# Designing a minibinder for a bacterial superoxide dismutase

The binder covers an exposed stretch of β-sheet and the neighboring loops on Superoxide dismutase [Cu-Zn] 2 from Aquifex aeolicus. All structures and outcomes here are predictions, with no binding measurements behind them.

Target sequence: QDLKAHAELINTEGEVIGKAELIETNSGVLIKLNAKGLPPNAELAFHIHERGECKPPTFKSAKGHFNPYGKKHGLLNPEGPHAGDMPNIYTDDKGNVRVQVLNPFVTLKKGEKNSLFKEGGTALVIHSGPDDYKSDPAGNAGKRIACGVIR

Starting 91-residue minibinder: MSDERVRRAYAALARSASASASSPAASERRIEVPGGTVRERRAGGFVTIVFRSRSGDLVQIPLIVPSGEVREEQIALLDPDEAELLREVLR

Predicted complex (target, then binder):
């Protein structure tokens, strides 16, 4: 089945800066992100958050990381990761990013514990700094600088 | 069902994270290719491929692969150019 979703990412001023396409696969969800207007030459955390709401400027409306299995934060944390944890993304010298990430811990199938289409929705969030891959609850990633509701 | 797949993925990832105790970043290599350079970084159960073209453009493929092994079935999911890049790196 060809389940898909998309997200339109906005910055802290509410301006659209990018888009993501999400595709269900047998190996997880493939997330294709293209964005601009980010800090140049930066390593930035990129996570799925547990509420599908992106209210600038803080994006606190997206709540915490998507964590249906009750894990700790961190791809390198033996007690983790959150299902929404993903590797850092890198911006070029113009502040652009083009990335394809495969996340095996989530699904677009409705009714599953790890569904991105759960009640309340989910969102993609880019942070101002890198995820350290170990520190609960958020990898010390800094402020939220972009957010897009997954729909 | 996705629950069993996810449970197995968490188990594999935990084993991969423990196995890379010798280095948190595990490994990194640089590969010169026609048109630019590739950096491959492996840590625990994920791998990140970053290609930088001679003009400075970046293409990146961070994959969460709980077993630590990228397989053709995962590569084939990517856009064609990214898949070909990954195949060249993993050769």
């Amino acid at each position: 089945q060809d389940l898909k979703a998309h997200a339109e990412l906005i910055n802290t001023e509410g301006e659209v800066i990018g888009k993501a396409e999400l595709i269900e696969t047998n190996s997880g969800v493939l997330i294709k992100l293209n964005a601009k207007g980010l800090p140049p030459n930066a390593e930035l955390a990129f996570h799925i958050h547990e509420r599908g709401e992106c209210k600038p400027p803080t994006f606190k409306s997206a709540k915490g990381h998507f964590n249906p299995y009750g894990k700790k934060h961190g791809l390198l944390n033996p007690e983790g990761p959150h299902a929404g944890d993903m590797p850092n993304i890198y911006t070029d010298d113009k502040g652009n990013v083009r990335v394809q990430v495969l996340n095996p811990f989530v699904t677009l199938k409705k009714g599953e514990k790890n569904s991105l289409f759960k009640e309340g929705g989910t969102a993609l969030v880019i942070h101002s700094g890198p995820d350290d891959y170990k520190s609960d609850p958020a990898g010390n990633a800094g402020k939220r600088i972009a957010c897009g509701v997954i729909r | 069902m996705s629950d069993e797949r996810v449970r197995r993925a968490y188990a594999a990832l935990a084993r991969s994270a423990s196995a890379s105790a010798s280095s948190p970043a595990a490994s990194e290599r640089r590969i010169e290719v026609p048109g630019g350079t590739v950096r491959e970084r492996r840590a625990g159960g994920f791998v990140t491929i970053v290609f930088r073209s001679r003009s400075g453009d970046l293409v990146q493929i961070p994959l969460i692969v709980p077993s630590g092994e990228v397989r053709e079935e995962q590569i084939a999911l990517l856009d064609p150019d990214e898949a070909e890049l990954l195949r060249e790196v993993l050769r």

Each trial alters the running best, initially this starting design. Changed residues are always the binder's, and the partners they touch are the target's.

## 1. L58Y and L78T

What happens when L58, against target Y90 and D92, and L78, against Q100, are replaced?

The pair is computed to be strongly unfavorable and is dropped. The binder cannot be placed reliably, so no contacts explain why.

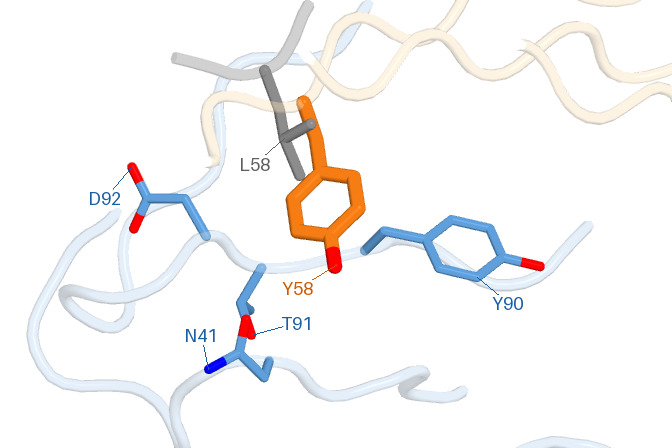
L58Y, with the old side chain gray, the new one orange, and target Y90, T91 and D92 blue. Here and below, any dashes link polar atoms that lie close in one sampled model; the text goes by what most predictions agree on, which may be fewer bonds.

## 2. V6E and R41L

V6 touches target Y69 and F105, while R41 grazes Y90; how do glutamate and leucine compare?

They are computed to be unfavorable. L41 rests on Y90, but E6 keeps only Y69, suggesting that a charge suits this aromatic patch poorly.

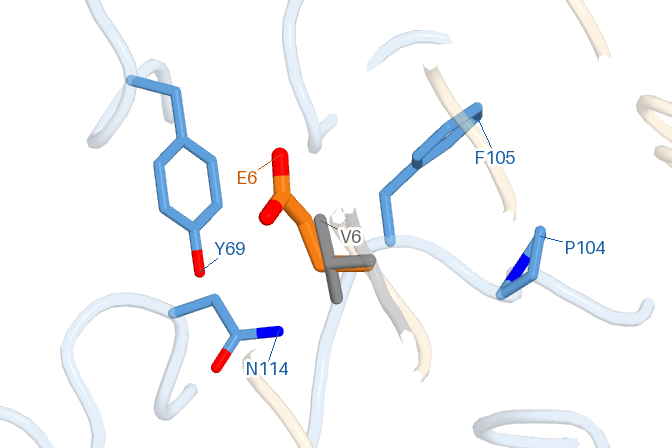
V6E beside target Y69 and F105.

## 3. V6M and Q60Y

What if V6 lengthens over that patch while tyrosine replaces Q60, which hydrogen-bonds to target Y90's backbone?

The combination is computed to be unfavorable. M6 keeps valine's partners. Y60 bonds to N88 instead of Y90 and loses backbone pairing with R98, possibly loosening the joined strands.

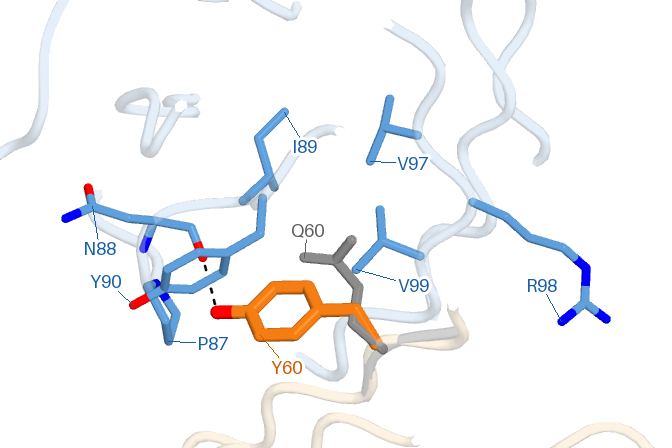
Q60Y near target N88, Y90 and R98.

## 4. Y10R, I64P and L77A

What follows from changing Y10, bonded to target P81, I64, backbone-paired with L102, and L77, against T25 and L102?

These changes are computed to be unfavorable. The binder shifts, R10 finds no stable partner, and A77 keeps only T25. P64 loses the pairing, plausibly because proline lacks an amide hydrogen.

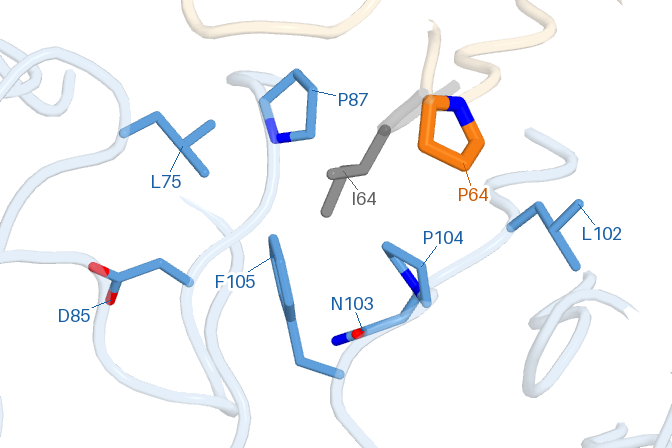
I64P among target P87, L102 and P104.

## 5. P62Y and E82W

How do aromatics fare in place of P62, on target P87, V99 and V101, and E82, salt-bridged to R98?

The result is computed to be roughly neutral, so the starting design stays. Y62 bonds to the N88 backbone and pairs with Q100 and L102, while W82 loses the salt bridge. Gain and loss may cancel.

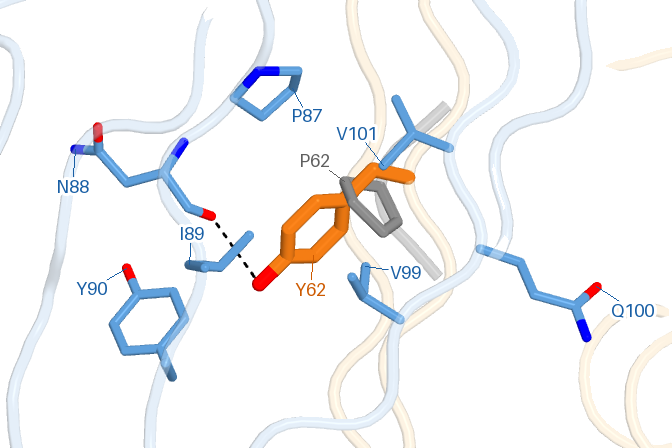
P62Y near target P87, N88 and V101.

## 6. Q60Y and E82S

Q60 bonds to target Y90, and E82 to R98 and Q100; what do tyrosine and serine bring?

Together they are computed to be unfavorable. Y60 again trades the Y90 bond for one to N88, and S82 bonds to Q100 but cannot form a salt bridge. Either loss could matter.

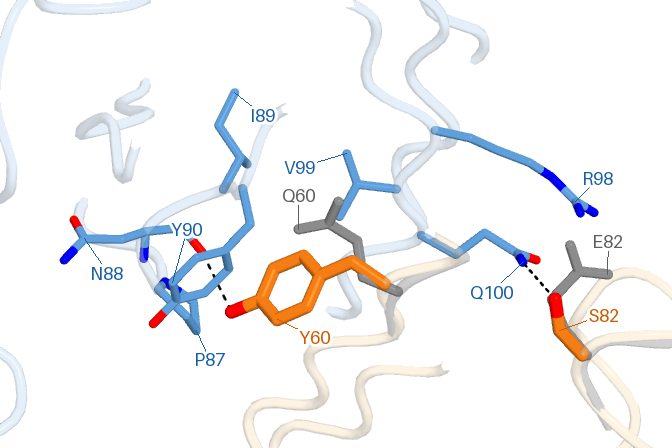
Q60Y and E82S with target N88, Y90, R98 and Q100.

## 7. V6I and A9Q

What comes of enlarging V6, on target Y69 and F105, and A9, on F105?

This is computed to be favorable and becomes the running best. Both positions keep their partners, while binder A14 reaches target P78 and binder P24 reaches Y133. The larger side chains may cover the aromatic patch more fully.

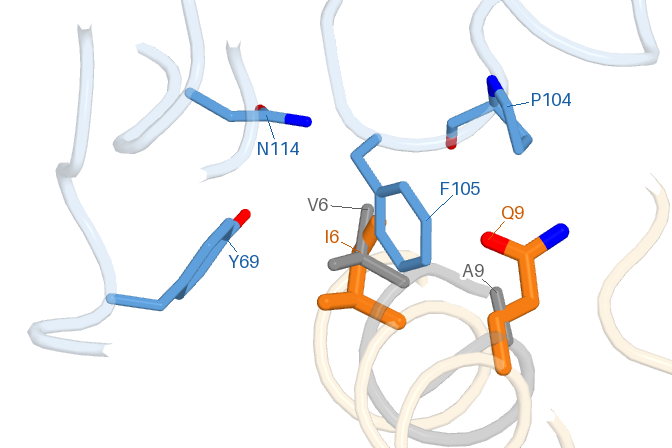
V6I and A9Q beside target Y69 and F105.

## 8. L13H, S20R and Q60N

L13 touches target P81 and F105, S20 has no regular partner, and Q60 bonds to Y90; what if all change?

The trio is computed to be favorable and is carried forward. H13 hydrogen-bonds to the N77 and G80 backbones, R20 touches L76, and N60 preserves glutamine's contacts. Histidine's polar ring may suit the loop's exposed backbone, though its contribution is not isolated.

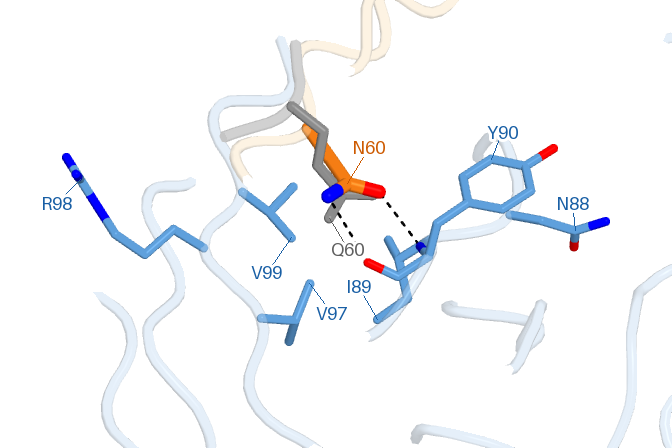
Q60N among target I89, Y90 and V99.

## 9. L58K and N60M

How do lysine and methionine serve where L58 lies along target Y90, T91 and D92, and N60 bonds to Y90?

They are computed to be unfavorable. K58 retains only D92, and M60 loses the Y90 hydrogen bond. A looser hold around Y90 is a likely cause.

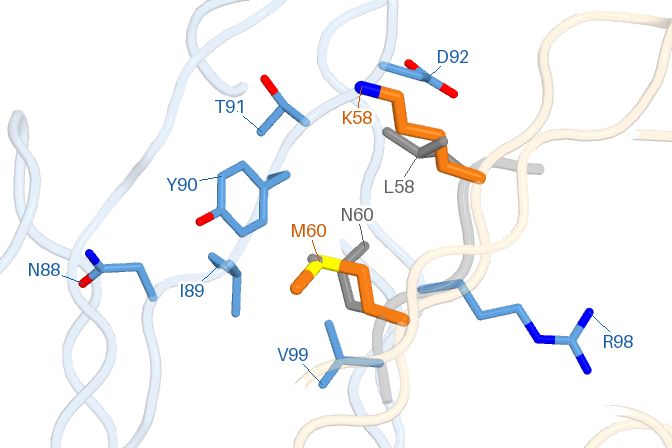
L58K and N60M near target Y90, D92 and V99.

## 10. Y10W, A43F and S53D

What about changing Y10, bonded to target P81, A43, against L76, and S53, just reaching R98?

The set is computed to be unfavorable. F43 adds Y133, and D53 forms a salt bridge with R98 as binder D57 loses its own. W10 keeps the packing but not the P81 bond, hinting that tyrosine's hydroxyl matters.

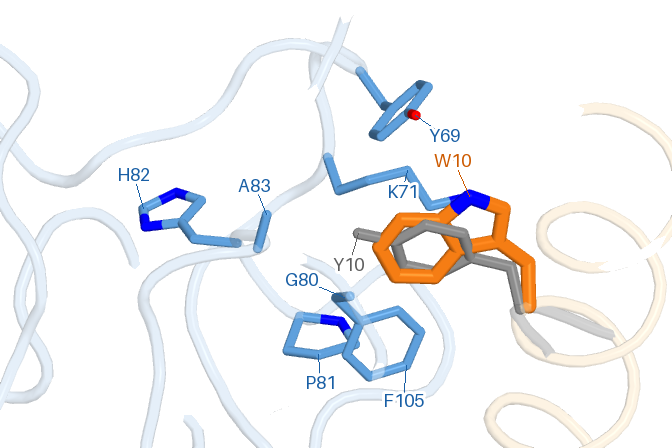
Y10W among target Y69, K71, P81 and F105.

## 11. N60L, E73S and L77V

N60 bonds to target Y90, E73 brushes S27, and L77 covers T25 and L102; how do their replacements fare?

The outcome is computed to be strongly unfavorable, with no dependable bound arrangement. Leucine cannot make asparagine's side-chain hydrogen bond, but the cause remains uncertain.

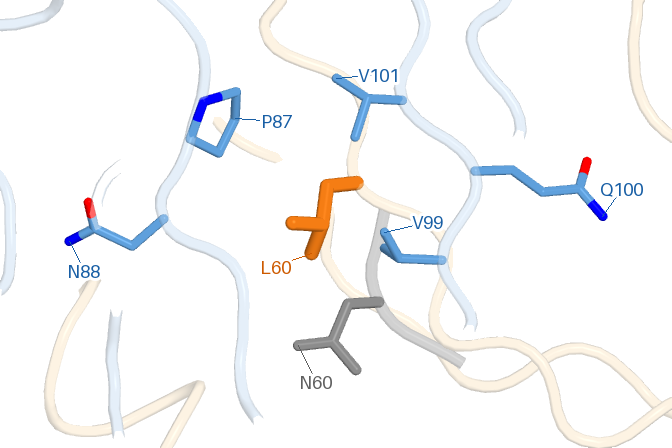
N60L, with the old binder laid onto the new pose, near target P87, N88 and V99.

## 12. V50Y and P62Y

What do tyrosines do in place of V50, on target Y90, and P62, on P87, V99 and V101?

This pair is computed to be unfavorable. Y50 keeps Y90, and Y62 again bonds to N88, Q100 and L102. However, binder D57 and L58 lose their bonds to target R98, perhaps because the added bulk displaces their strand.

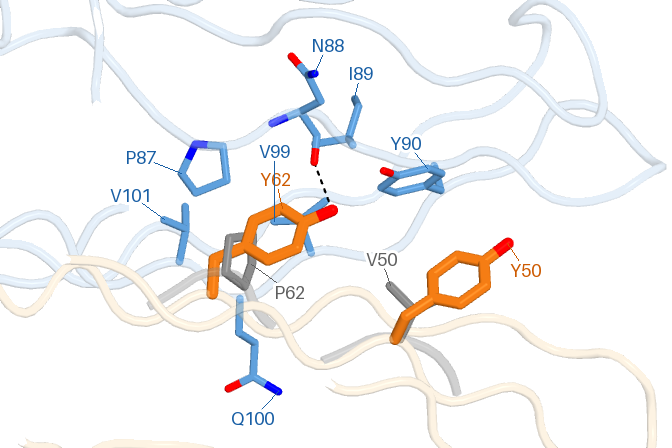
V50Y and P62Y with target N88, Y90 and V101.

## 13. P62L and E82D

What if leucine takes P62's place on that same patch while E82, salt-bridged to target R98, shortens?

Computed to be favorable, this design becomes the running best. L62 keeps the nonpolar contacts and pairs with the Q100 and L102 backbones, probably helped by the amide hydrogen that proline lacks. D82 retains the salt bridge and bonds to Q100.

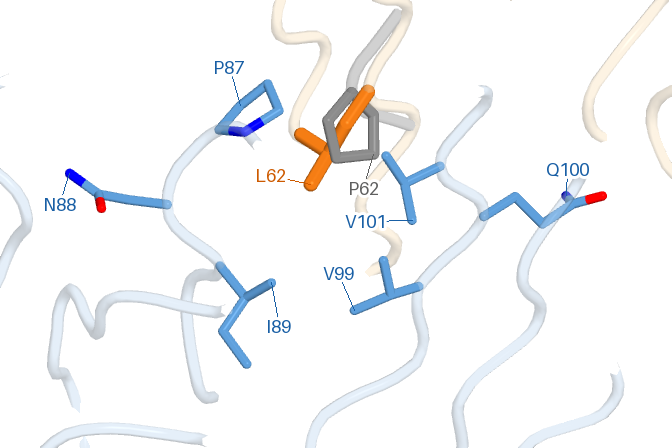
P62L against target P87, V99 and V101.

## 14. A43L, L62I and P66I

A43 skims target L76, L62 covers P87, V99 and V101, and P66 meets P104 and F105; how do other nonpolar residues compare?

They are computed to be strongly unfavorable. L43 touches L76 and Y133, and both isoleucines keep their predecessors' partners. Binder F46 loses target L76, possibly through crowding, but the contacts hardly explain so large a drop.

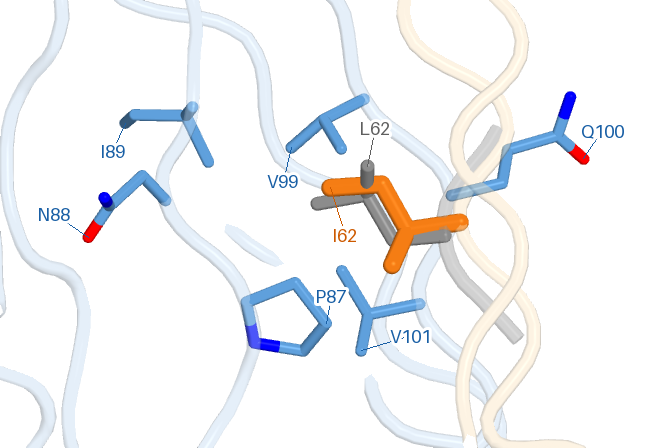
L62I against target P87, V99 and V101.

## 15. L77A and L78Q

What results from replacing L77, on target T25 and L102, and L78, on Q100?

The changes are computed to be unfavorable. A77 no longer reaches L102, and Q78 only grazes L30, Q100 and L102. Reduced nonpolar packing is the likely cost.

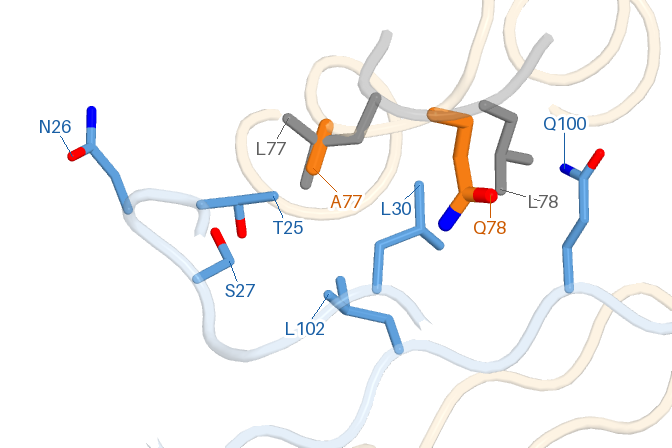
L77A and L78Q near target T25, Q100 and L102.

## 16. N60Q and L62P

What happens when N60, backbone-paired with target R98 and Q100, and L62, paired with Q100 and L102, revert to their starting residues?

The reversal is computed to be strongly unfavorable. Q60 loses its bonds to R98 and P62 its pairing with Q100, suggesting that these positions together keep the strands joined.

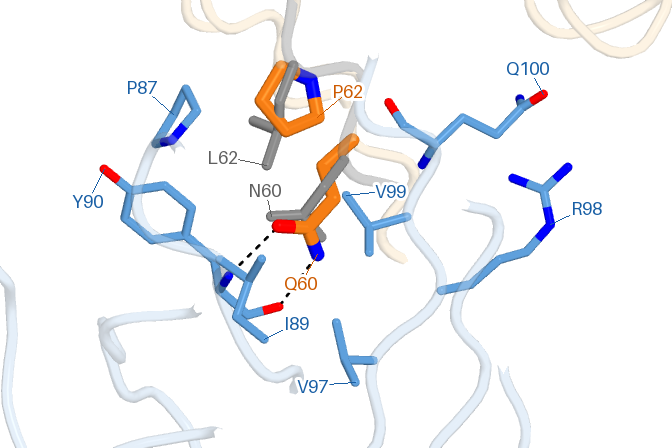
N60Q and L62P with target Y90, R98 and Q100.

## The overall best design

The design from trial 13 carries V6I, A9Q, L13H, S20R, Q60N, P62L and E82D, and is computed to be far more favorable than the start.

Its sequence: MSDERIRRQYAAHARSASARASSPAASERRIEVPGGTVRERRAGGFVTIVFRSRSGDLVNILLIVPSGEVREEQIALLDPDDAELLREVLR

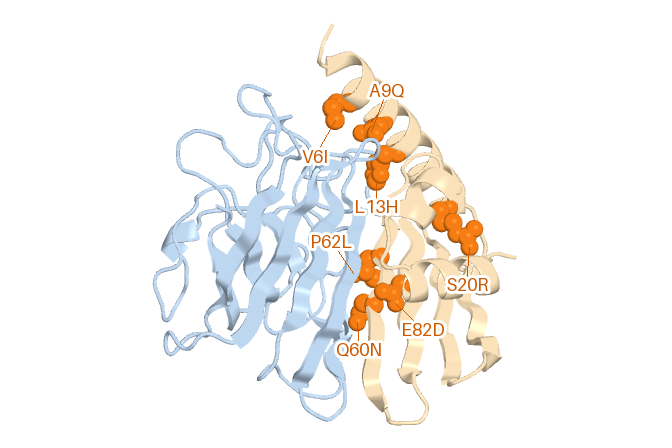
The whole final complex, with the target pale blue, the binder pale orange, and side chains that differ from the start as orange spheres.

## What does this target want from a binder?

The predictions favor a binder strand paired with target R98, Q100 and L102, with a short amide at 60 bonding to target Y90's backbone and nonpolar side chains at binder L58, L62 and I64.

Over the target's loops, they favor binder I6 and Q9 on target F105, binder Y10 and H13 hydrogen-bonded to the backbone, and binder F46 on target L75 and L76. On the other flank, they favor binder leucines at 77 and 78, with acids at 79 and 82 facing target R98.

They disfavor designs with bulky or nonpolar residues at binder position 60, proline at 62 or 64, a charge at 6, 10 or 58, or a smaller side chain at 77. Because every trial combines changes, each single-position preference is an inference.